# Redesigning an antibody against an HxlR-family regulator

The target was an HxlR-family DNA-binding transcriptional regulator from Actinomycetes. Its site combined a helical surface with the loop at its C-terminal end. All structures and binding outcomes here were computed, not measured.

Target sequence: MGATDHLLCPAAKAMELFDERWTLLVVRELVLGSKRFNELRRQLPEVSPSVLSKRLHRLAITGIVRKSMVDGDVHYVLTEAGRDLRPVVEALGAWGARWLESTDDASARS

Starting antibody Fv: VH: EVQLQQSGAELVRPGALVKLSCKASGFTSTRYRIHWVKQRPEQGLELIGWIGMSSGRTIYDPKFQDKASITADTSSNTAYLQLSSLTSEDTAVYYCARNVGYSAKYWGQGTTLTVSS VL: DIKMTQSPSSMSASLGESVTITCKASRDIFLPVSWYQQKPWKSPKTLIYYAYLLLDGVPSRFSGSGSGQDYSLTISSLESDDTATYYCLQSRGSVGTFGSGTKLELK

Predicted complex (target, then binder):
């Protein structure tokens, strides 16, 4: 009962970005430094190239990631907004490390 | 009671093959890894590799790729470490442990392997 | 391919002192560092995981900290029972790598 005003909630808005599988793990890898597309693929081998490309595109149009030219190659870099996600990813990892026992859920590759 | 029980000490000759076991009991899930750790006398710890007890997926440190084979029998919740072409460098204590690097509360008691002529 | 440089290799300290053991990763590993205590002829015992999470049943005088490449284990108010060898482990890679160990002795 009542209005669904939680759609205006900042956390609900953030979840619109992170509802898709792998999005925060892509951010996590970029917290470790800028990367070329193939470097991200090597760090996230379970993510297909097409899925990774879609995640990077979504992160770019929402202002979390940008492309930068380094020595003639495209690198993906976190924006200021993207870098502010480091504590969020760290907290998620800590919660998962404490409360989730499963370590043998190899994801199917797309 | 949750525990990891390892097989008994082994005394073997060079060139032989040995299979060590690690039986898990009291666990409510198989969605965990069993890690194998080597410790030579008066030396540090080395990770050999691990097996996912649900998936059967194995991962090895490259140093042990041609030395070790990790398997599991999910019906008995038992992981195995097979070591081949044994030399004196394989003389060590071998531990199994659940989820090393995470909340790895459970370690086996260790199995001493002695490779002697 | 992540190296863990653990220091010091050995140390002595007095009862009641606070000591810090460090591990430096060869690159930013984003917190998957754990710490182990091992006494002679015993299995390792997990103290800390995910850089700072204390395993249930471990005394609160043990604490972990760090981020990026630099991680540390601190033992406050040393007790005689703390005489042991301590190891760090990085687990960002698929297998993981132990540090070389730090032998802690009481004066």

Numbering runs sequentially along each chain, and residues without a heavy-chain or light-chain label belong to the target. Each round modified the template, the best design so far, and was compared with it.

## Round 1

Heavy-chain glycine 52 to aspartate was combined with light-chain aspartate 28 to threonine, phenylalanine 30 to valine and leucine 53 to arginine. The variant ranked far worse and was dropped.

No reliable pose emerged, so the explanation rested on the template. There, light-chain Asp28 formed a salt bridge with Arg86, and light-chain Phe30 lay against Val31, Leu32, Arg86, Val89 and Glu90. Threonine lacked the charge, and valine probably lacked the reach. The other replacements risked repulsion: heavy-chain Asp52 near Asp104, and light-chain Arg53 near Arg98.

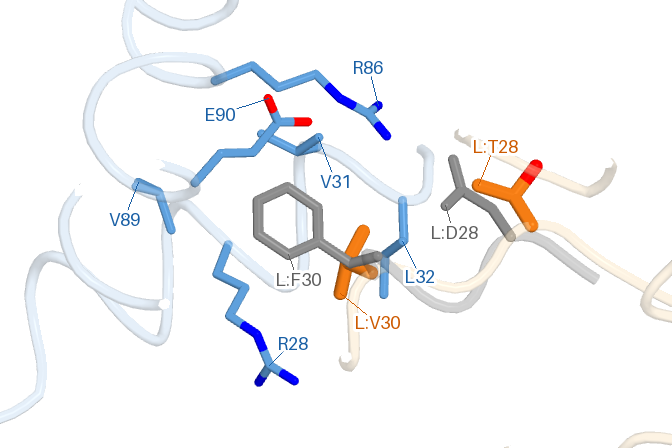
Light-chain Phe30 to valine and Asp28 to threonine, laid onto the template's pose near Leu32 and Arg86, with old side chains gray, new ones orange and target residues blue. Throughout, dashed lines are the polar contacts of just the one model drawn; the text goes by what most predictions agree on, which may be fewer bonds.

## Round 2

Heavy-chain arginine 31 to leucine, with light-chain tyrosine 49 to glutamate, tyrosine 52 to methionine and arginine 92 to histidine, was predicted to weaken binding greatly. The template stayed.

This complex was also too uncertain to interpret. Heavy-chain Arg31 had rested on the acidic Asp105, light-chain Tyr49 on Ala97 and Arg98, and light-chain Tyr52 on Ala94. Losing that charge and those rings may have outweighed any relief from removing light-chain Arg92 from beside Arg28.

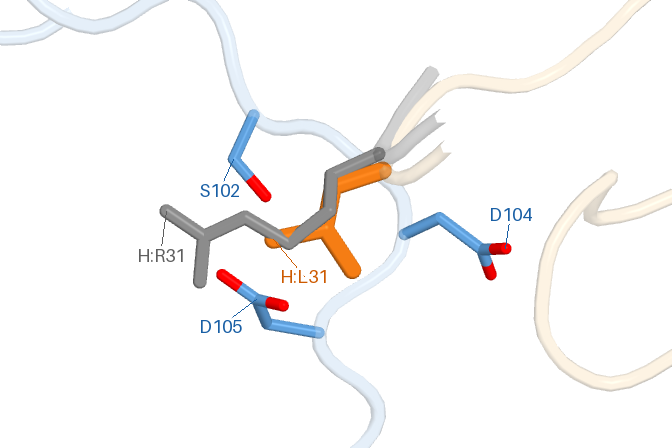
Heavy-chain Arg31 to leucine, laid onto the template's pose near Ser102, Asp104 and Asp105.

## Round 3

Heavy-chain tyrosine 32 to asparagine was predicted to be tolerated, ranking about level with the template, and was not kept. Both side chains only grazed Asp104, suggesting that this CDR-H1 ring contributed little.

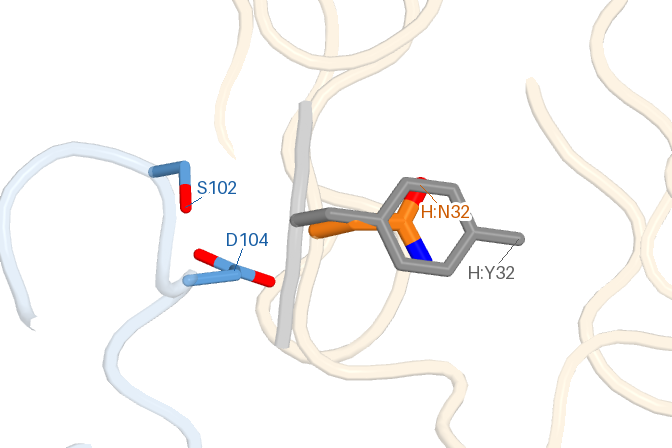
Heavy-chain Tyr32 to asparagine near Ser102 and Asp104, with the old binder laid onto the new pose.

## Round 4

This round paired heavy-chain serine 55 to asparagine and asparagine 99 to proline with light-chain aspartate 28 to tyrosine and leucine 31 to valine. The set was computed to be unfavorable and was discarded.

Its placement was uncertain. Light-chain Tyr28 could not preserve the salt bridge to Arg86, and light-chain Val31 shortened a side chain that had touched Glu90. Proline might also have distorted CDR-H3.

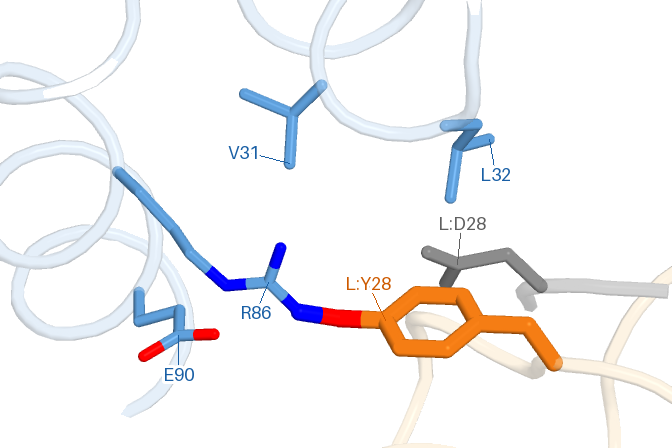
Light-chain Asp28 to tyrosine, with Val31, Leu32, Arg86 and Glu90.

## Round 5

With light-chain arginine 27 to valine and tyrosine 49 to tryptophan, the antibody was predicted to bind much more weakly, and neither was retained.

No trustworthy pose was found. Light-chain Arg27 had made no lasting contact, whereas the framework residue light-chain Tyr49 had leaned on Ala97 and Arg98. A bulkier ring may have crowded that helix, though the replacements were not tested separately.

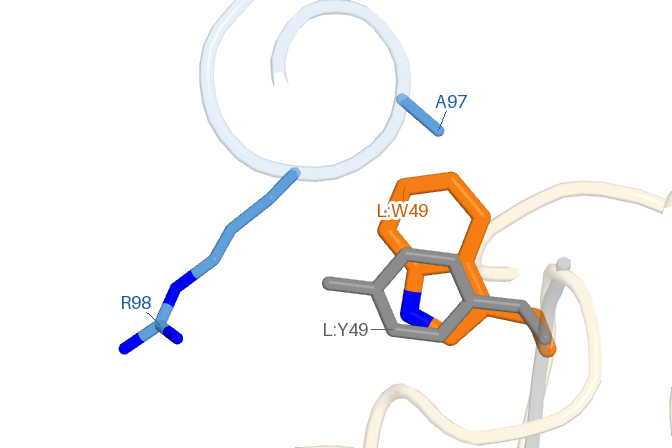
Light-chain Tyr49 to tryptophan beside Ala97 and Arg98.

## Round 6

Light-chain arginine 92 to glutamate and glycine 93 to tryptophan were together predicted to strengthen binding, and the variant became the template.

In CDR-L3, light-chain Arg92 had formed a salt bridge with Glu29 and a hydrogen bond with Gln43, but sat close to the like-charged Arg28. Glutamate exchanged those contacts for a salt bridge with Arg28 itself. Light-chain Trp93 covered the hydrophobic Leu32, where glycine had offered no steady contact. The pose shifted, and light-chain Ile29 gained a backbone hydrogen bond to Arg86. Charge matching and nonpolar burial could both have helped.

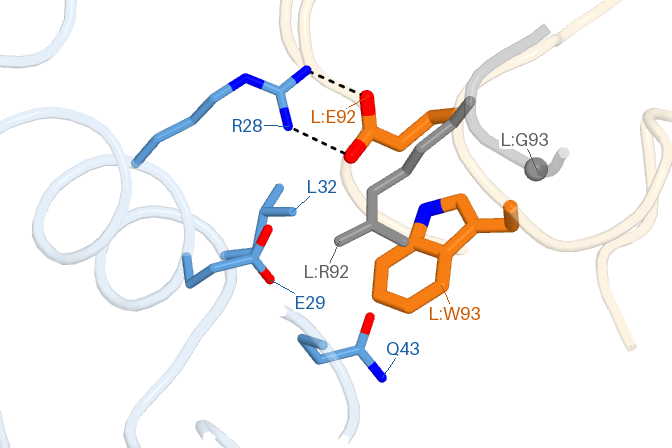
Light-chain Arg92 to glutamate and Gly93 to tryptophan, with Arg28, Glu29, Leu32 and Gln43.

## Round 7

Light-chain phenylalanine 30 to leucine was predicted to be advantageous and was carried forward.

Leucine kept the CDR-L1 packing against Arg28, Val31, Leu32, Arg86 and Glu90, giving up Val89. Meanwhile, light-chain Glu92 gained contact with Leu32 and a backbone hydrogen bond to Arg109, and heavy-chain Ile59 reached Ala108. A smaller but still hydrophobic side chain perhaps let the rest of the interface settle closer.

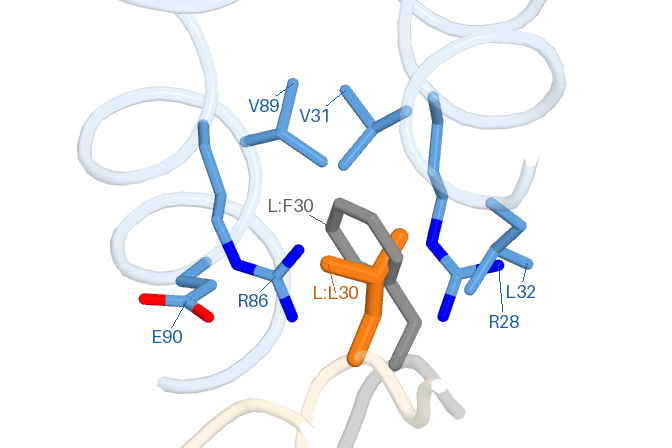
Light-chain Phe30 to leucine among Arg28, Val31, Leu32, Arg86, Val89 and Glu90.

## Round 8

Light-chain tyrosine 49 to phenylalanine left predicted binding essentially unchanged, so tyrosine remained. Either ring lay against Ala97, which suggested that the hydroxyl was dispensable.

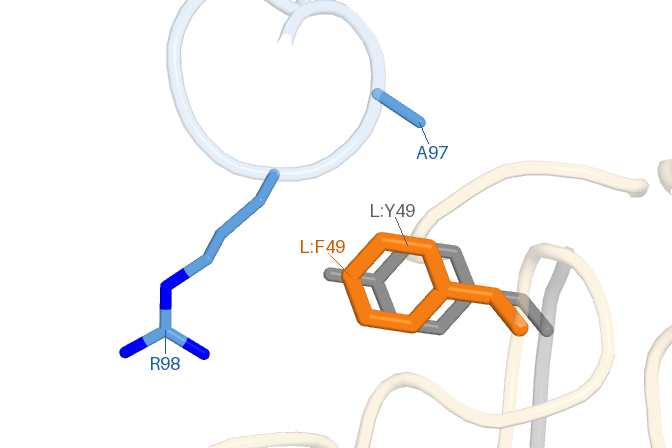
Light-chain Tyr49 to phenylalanine beside Ala97 and Arg98.

## Round 9

Heavy-chain isoleucine 59 to methionine ranked about the same as the template and was not adopted.

Methionine lost the CDR-H2 contact with Ala108. The hydrogen bond from heavy-chain Ser55 to Asp105 also disappeared, as did the packing of light-chain Trp93 on Ser110. These loop contacts apparently carried little weight.

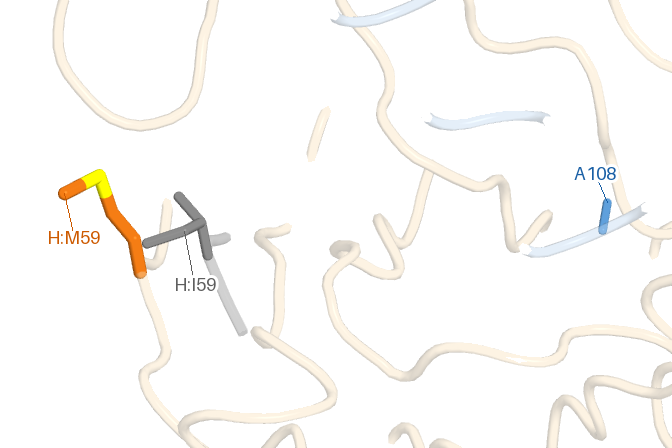
Heavy-chain Ile59 to methionine near Ala108.

## Round 10

Heavy-chain tyrosine 32 to phenylalanine and tyrosine 102 to glycine were computed to be neutral together, and the template stood. Heavy-chain Phe32 brushed Asp104 as tyrosine had, and heavy-chain position 102 made no stable contact with either residue. Both appeared peripheral.

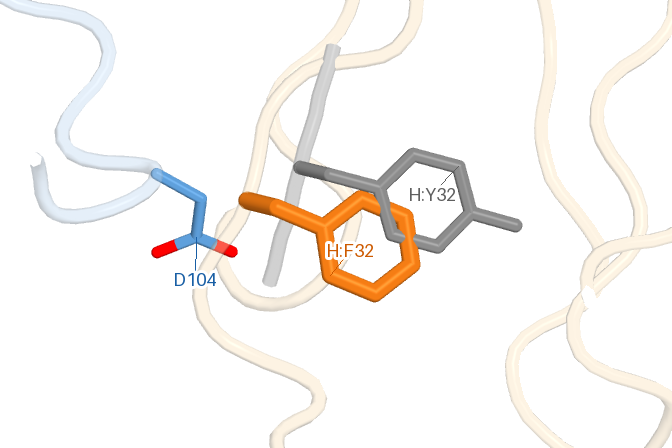
Heavy-chain Tyr32 to phenylalanine near Asp104.

## Round 11

Heavy-chain tyrosine 32 to asparagine and arginine 33 to lysine, plus light-chain leucine 30 to asparagine and tyrosine 49 to phenylalanine, were predicted to be highly damaging. None was kept.

Heavy-chain Asn32 and light-chain Phe49 had each been tolerated alone, which pointed toward the other replacements. Light-chain Asn30 hydrogen-bonded to Arg28 and still touched Leu32, but lost Val31, Arg86 and Glu90. Heavy-chain Lys33 only skimmed the loop, where arginine had rested on Asp104. New polar bonds seemingly did not repay the lost packing.

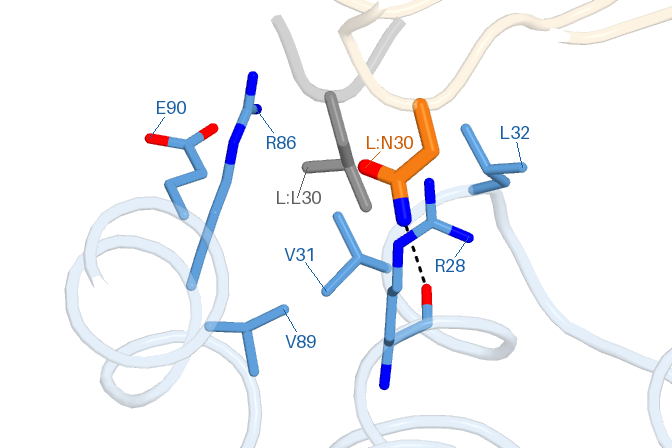
Light-chain Leu30 to asparagine among Arg28, Val31, Leu32, Arg86, Val89 and Glu90.

## Round 12

A variant carrying heavy-chain serine 55 to aspartate and light-chain tyrosine 50 to arginine ranked far worse and was set aside.

It could not be placed with confidence. Heavy-chain Ser55 had hydrogen-bonded to Asp105, which would probably repel an aspartate. In CDR-L2, light-chain Tyr50 had covered Gly93, Ala94 and Ala97, a flat, nonpolar stretch of helix likely to suit a ring more than a flexible, charged arginine.

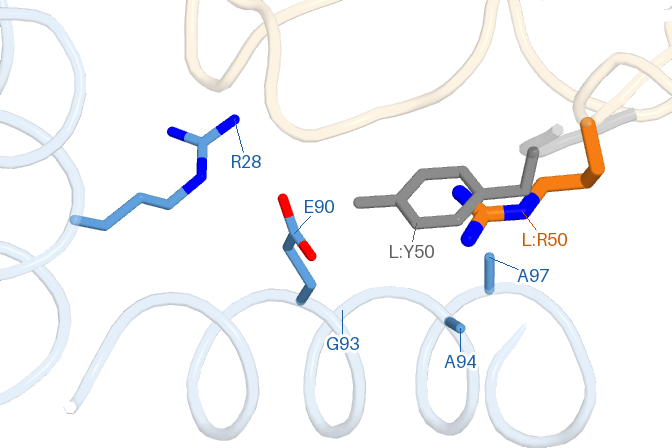
Light-chain Tyr50 to arginine, with Arg28, Glu90, Gly93, Ala94 and Ala97.

## Round 13

Much weaker binding was predicted for heavy-chain arginine 57 to leucine with light-chain serine 94 to valine, and the template was retained.

Heavy-chain Leu57 met Ala106, where arginine had only grazed Ser107. Light-chain Val94 preserved the backbone hydrogen bond with Arg109 and added packing on Arg109 and Ser110. Heavy-chain Arg33 did lose Asp104, but the contacts did not explain so large a drop.

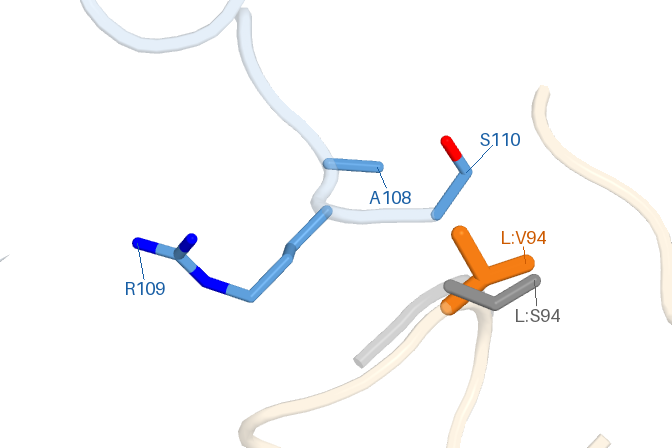
Light-chain Ser94 to valine beside Ala108, Arg109 and Ser110.

## Round 14

Heavy-chain arginine 31 to lysine and asparagine 99 to glycine accompanied light-chain glutamate 92 to glutamine and tryptophan 93 to serine. The combination was predicted to weaken binding and went no further.

Uncharged light-chain Gln92 still touched Leu32 but lost the salt bridges to Arg28 and Arg109. Light-chain Ser93 gave up the tryptophan's packing on Leu32, Arg109 and Ser110. The pose moved, light-chain Leu30 lost Arg28 and Glu90, and heavy-chain Lys31 no longer rested on Thr103 as arginine had. The result was consistent with CDR-L3 acting as an anchor, without isolating its role.

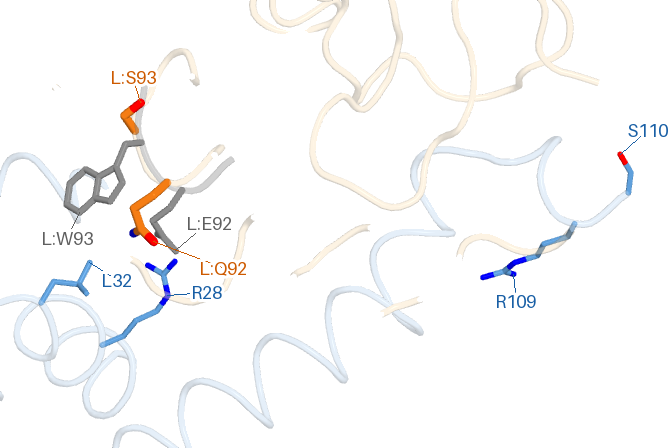
Light-chain Glu92 to glutamine and Trp93 to serine, with Arg28, Leu32, Arg109 and Ser110.

## Round 15

Heavy-chain serine 55 to isoleucine with light-chain leucine 30 to serine was computed to be strongly unfavorable and was rejected.

Heavy-chain Ile55 could not keep the hydrogen bond to Asp105. Light-chain Ser30 hydrogen-bonded to Glu90, but its packing shrank to Leu32, and light-chain Glu92 lost its backbone bond to Arg109. As in round 11, a small polar residue seemed to underfill the space leucine had occupied.

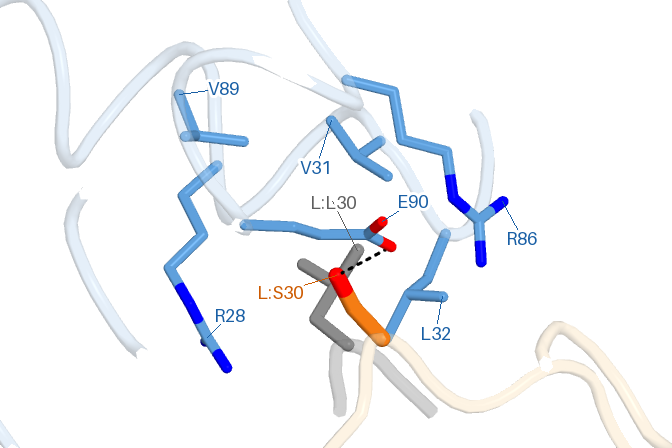
Light-chain Leu30 to serine among Arg28, Val31, Leu32, Arg86, Val89 and Glu90.

## Round 16

Heavy-chain tyrosine 32 to phenylalanine, serine 55 to histidine and valine 100 to lysine were joined by light-chain serine 94 to glycine. This antibody was predicted to bind more tightly and became the template.

Heavy-chain His55 traded serine's bond to Asp105 for a hydrogen bond to the Asp104 backbone and packing on Ala106. Nearby, heavy-chain Arg31 gained a salt bridge with Asp104, heavy-chain Arg33 bonded to the Asp105 backbone, and heavy-chain Trp50 settled against Asp105. Heavy-chain Phe32 and Lys100 made only glancing contacts. Light-chain Gly94 kept its backbone bond with Arg109, although light-chain Glu92 lost its own. A firmer hold on the acidic loop was the likely benefit, but no single replacement could be credited.

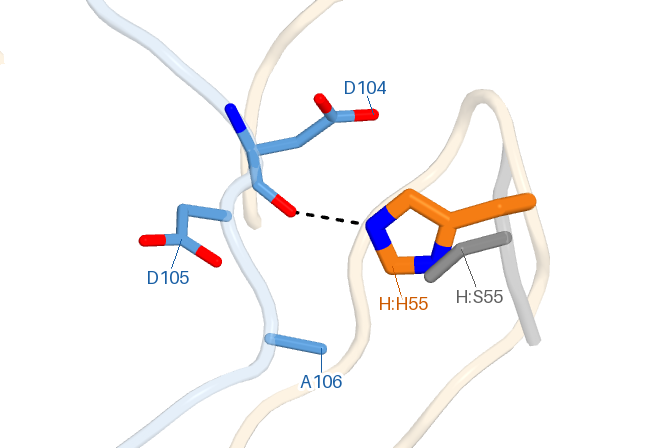
Heavy-chain Ser55 to histidine beside Asp104, Asp105 and Ala106.

## The resulting design

The round 16 antibody was the best overall, ranking far better than the start, with a confidently predicted interface. It carried heavy-chain Phe32, His55 and Lys100, and light-chain Leu30, Glu92, Trp93 and Gly94.

Final sequence: VH: EVQLQQSGAELVRPGALVKLSCKASGFTSTRFRIHWVKQRPEQGLELIGWIGMSHGRTIYDPKFQDKASITADTSSNTAYLQLSSLTSEDTAVYYCARNKGYSAKYWGQGTTLTVSS VL: DIKMTQSPSSMSASLGESVTITCKASRDILLPVSWYQQKPWKSPKTLIYYAYLLLDGVPSRFSGSGSGQDYSLTISSLESDDTATYYCLQSEWGVGTFGSGTKLELK

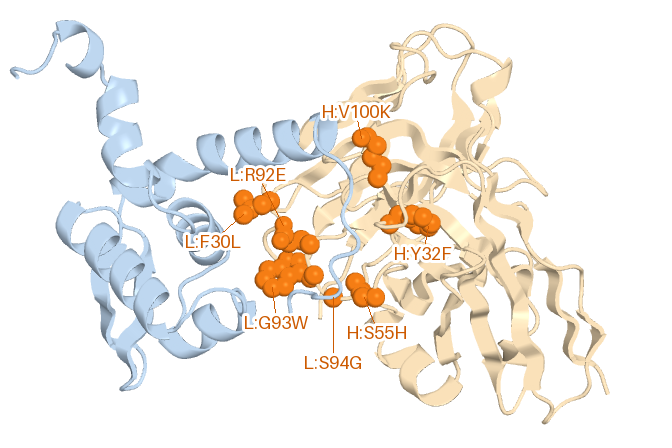
The final complex, with the target pale blue, the antibody pale orange and side chains that differ from the start as orange spheres.

## What this target wants from a binder

On the helices, the predictions favored nonpolar packing bordered by acidic residues. Leucine at light-chain position 30 suited the patch around Val31 and Leu32, with light-chain Trp93 also covering Leu32. Light-chain Asp28 paired with Arg86, and light-chain Glu92 with Arg28 and Arg109. Rings at light-chain positions 49, 50 and 52 covered the small residues Gly93, Ala94 and Ala97.

On the acidic loop around Asp104 and Asp105, the favored design offered heavy-chain Arg31 and Arg33, together with hydrogen bonding and packing from heavy-chain His55. Heavy-chain position 32 was permissive.

The predictions argued against small or polar residues at light-chain position 30, removing the light-chain acidic residues, replacing the light-chain rings with charged or bulkier side chains, and placing like charges together. These warnings came from combined replacements, so each remained an inference. Extra contacts alone did not ensure tighter predicted binding.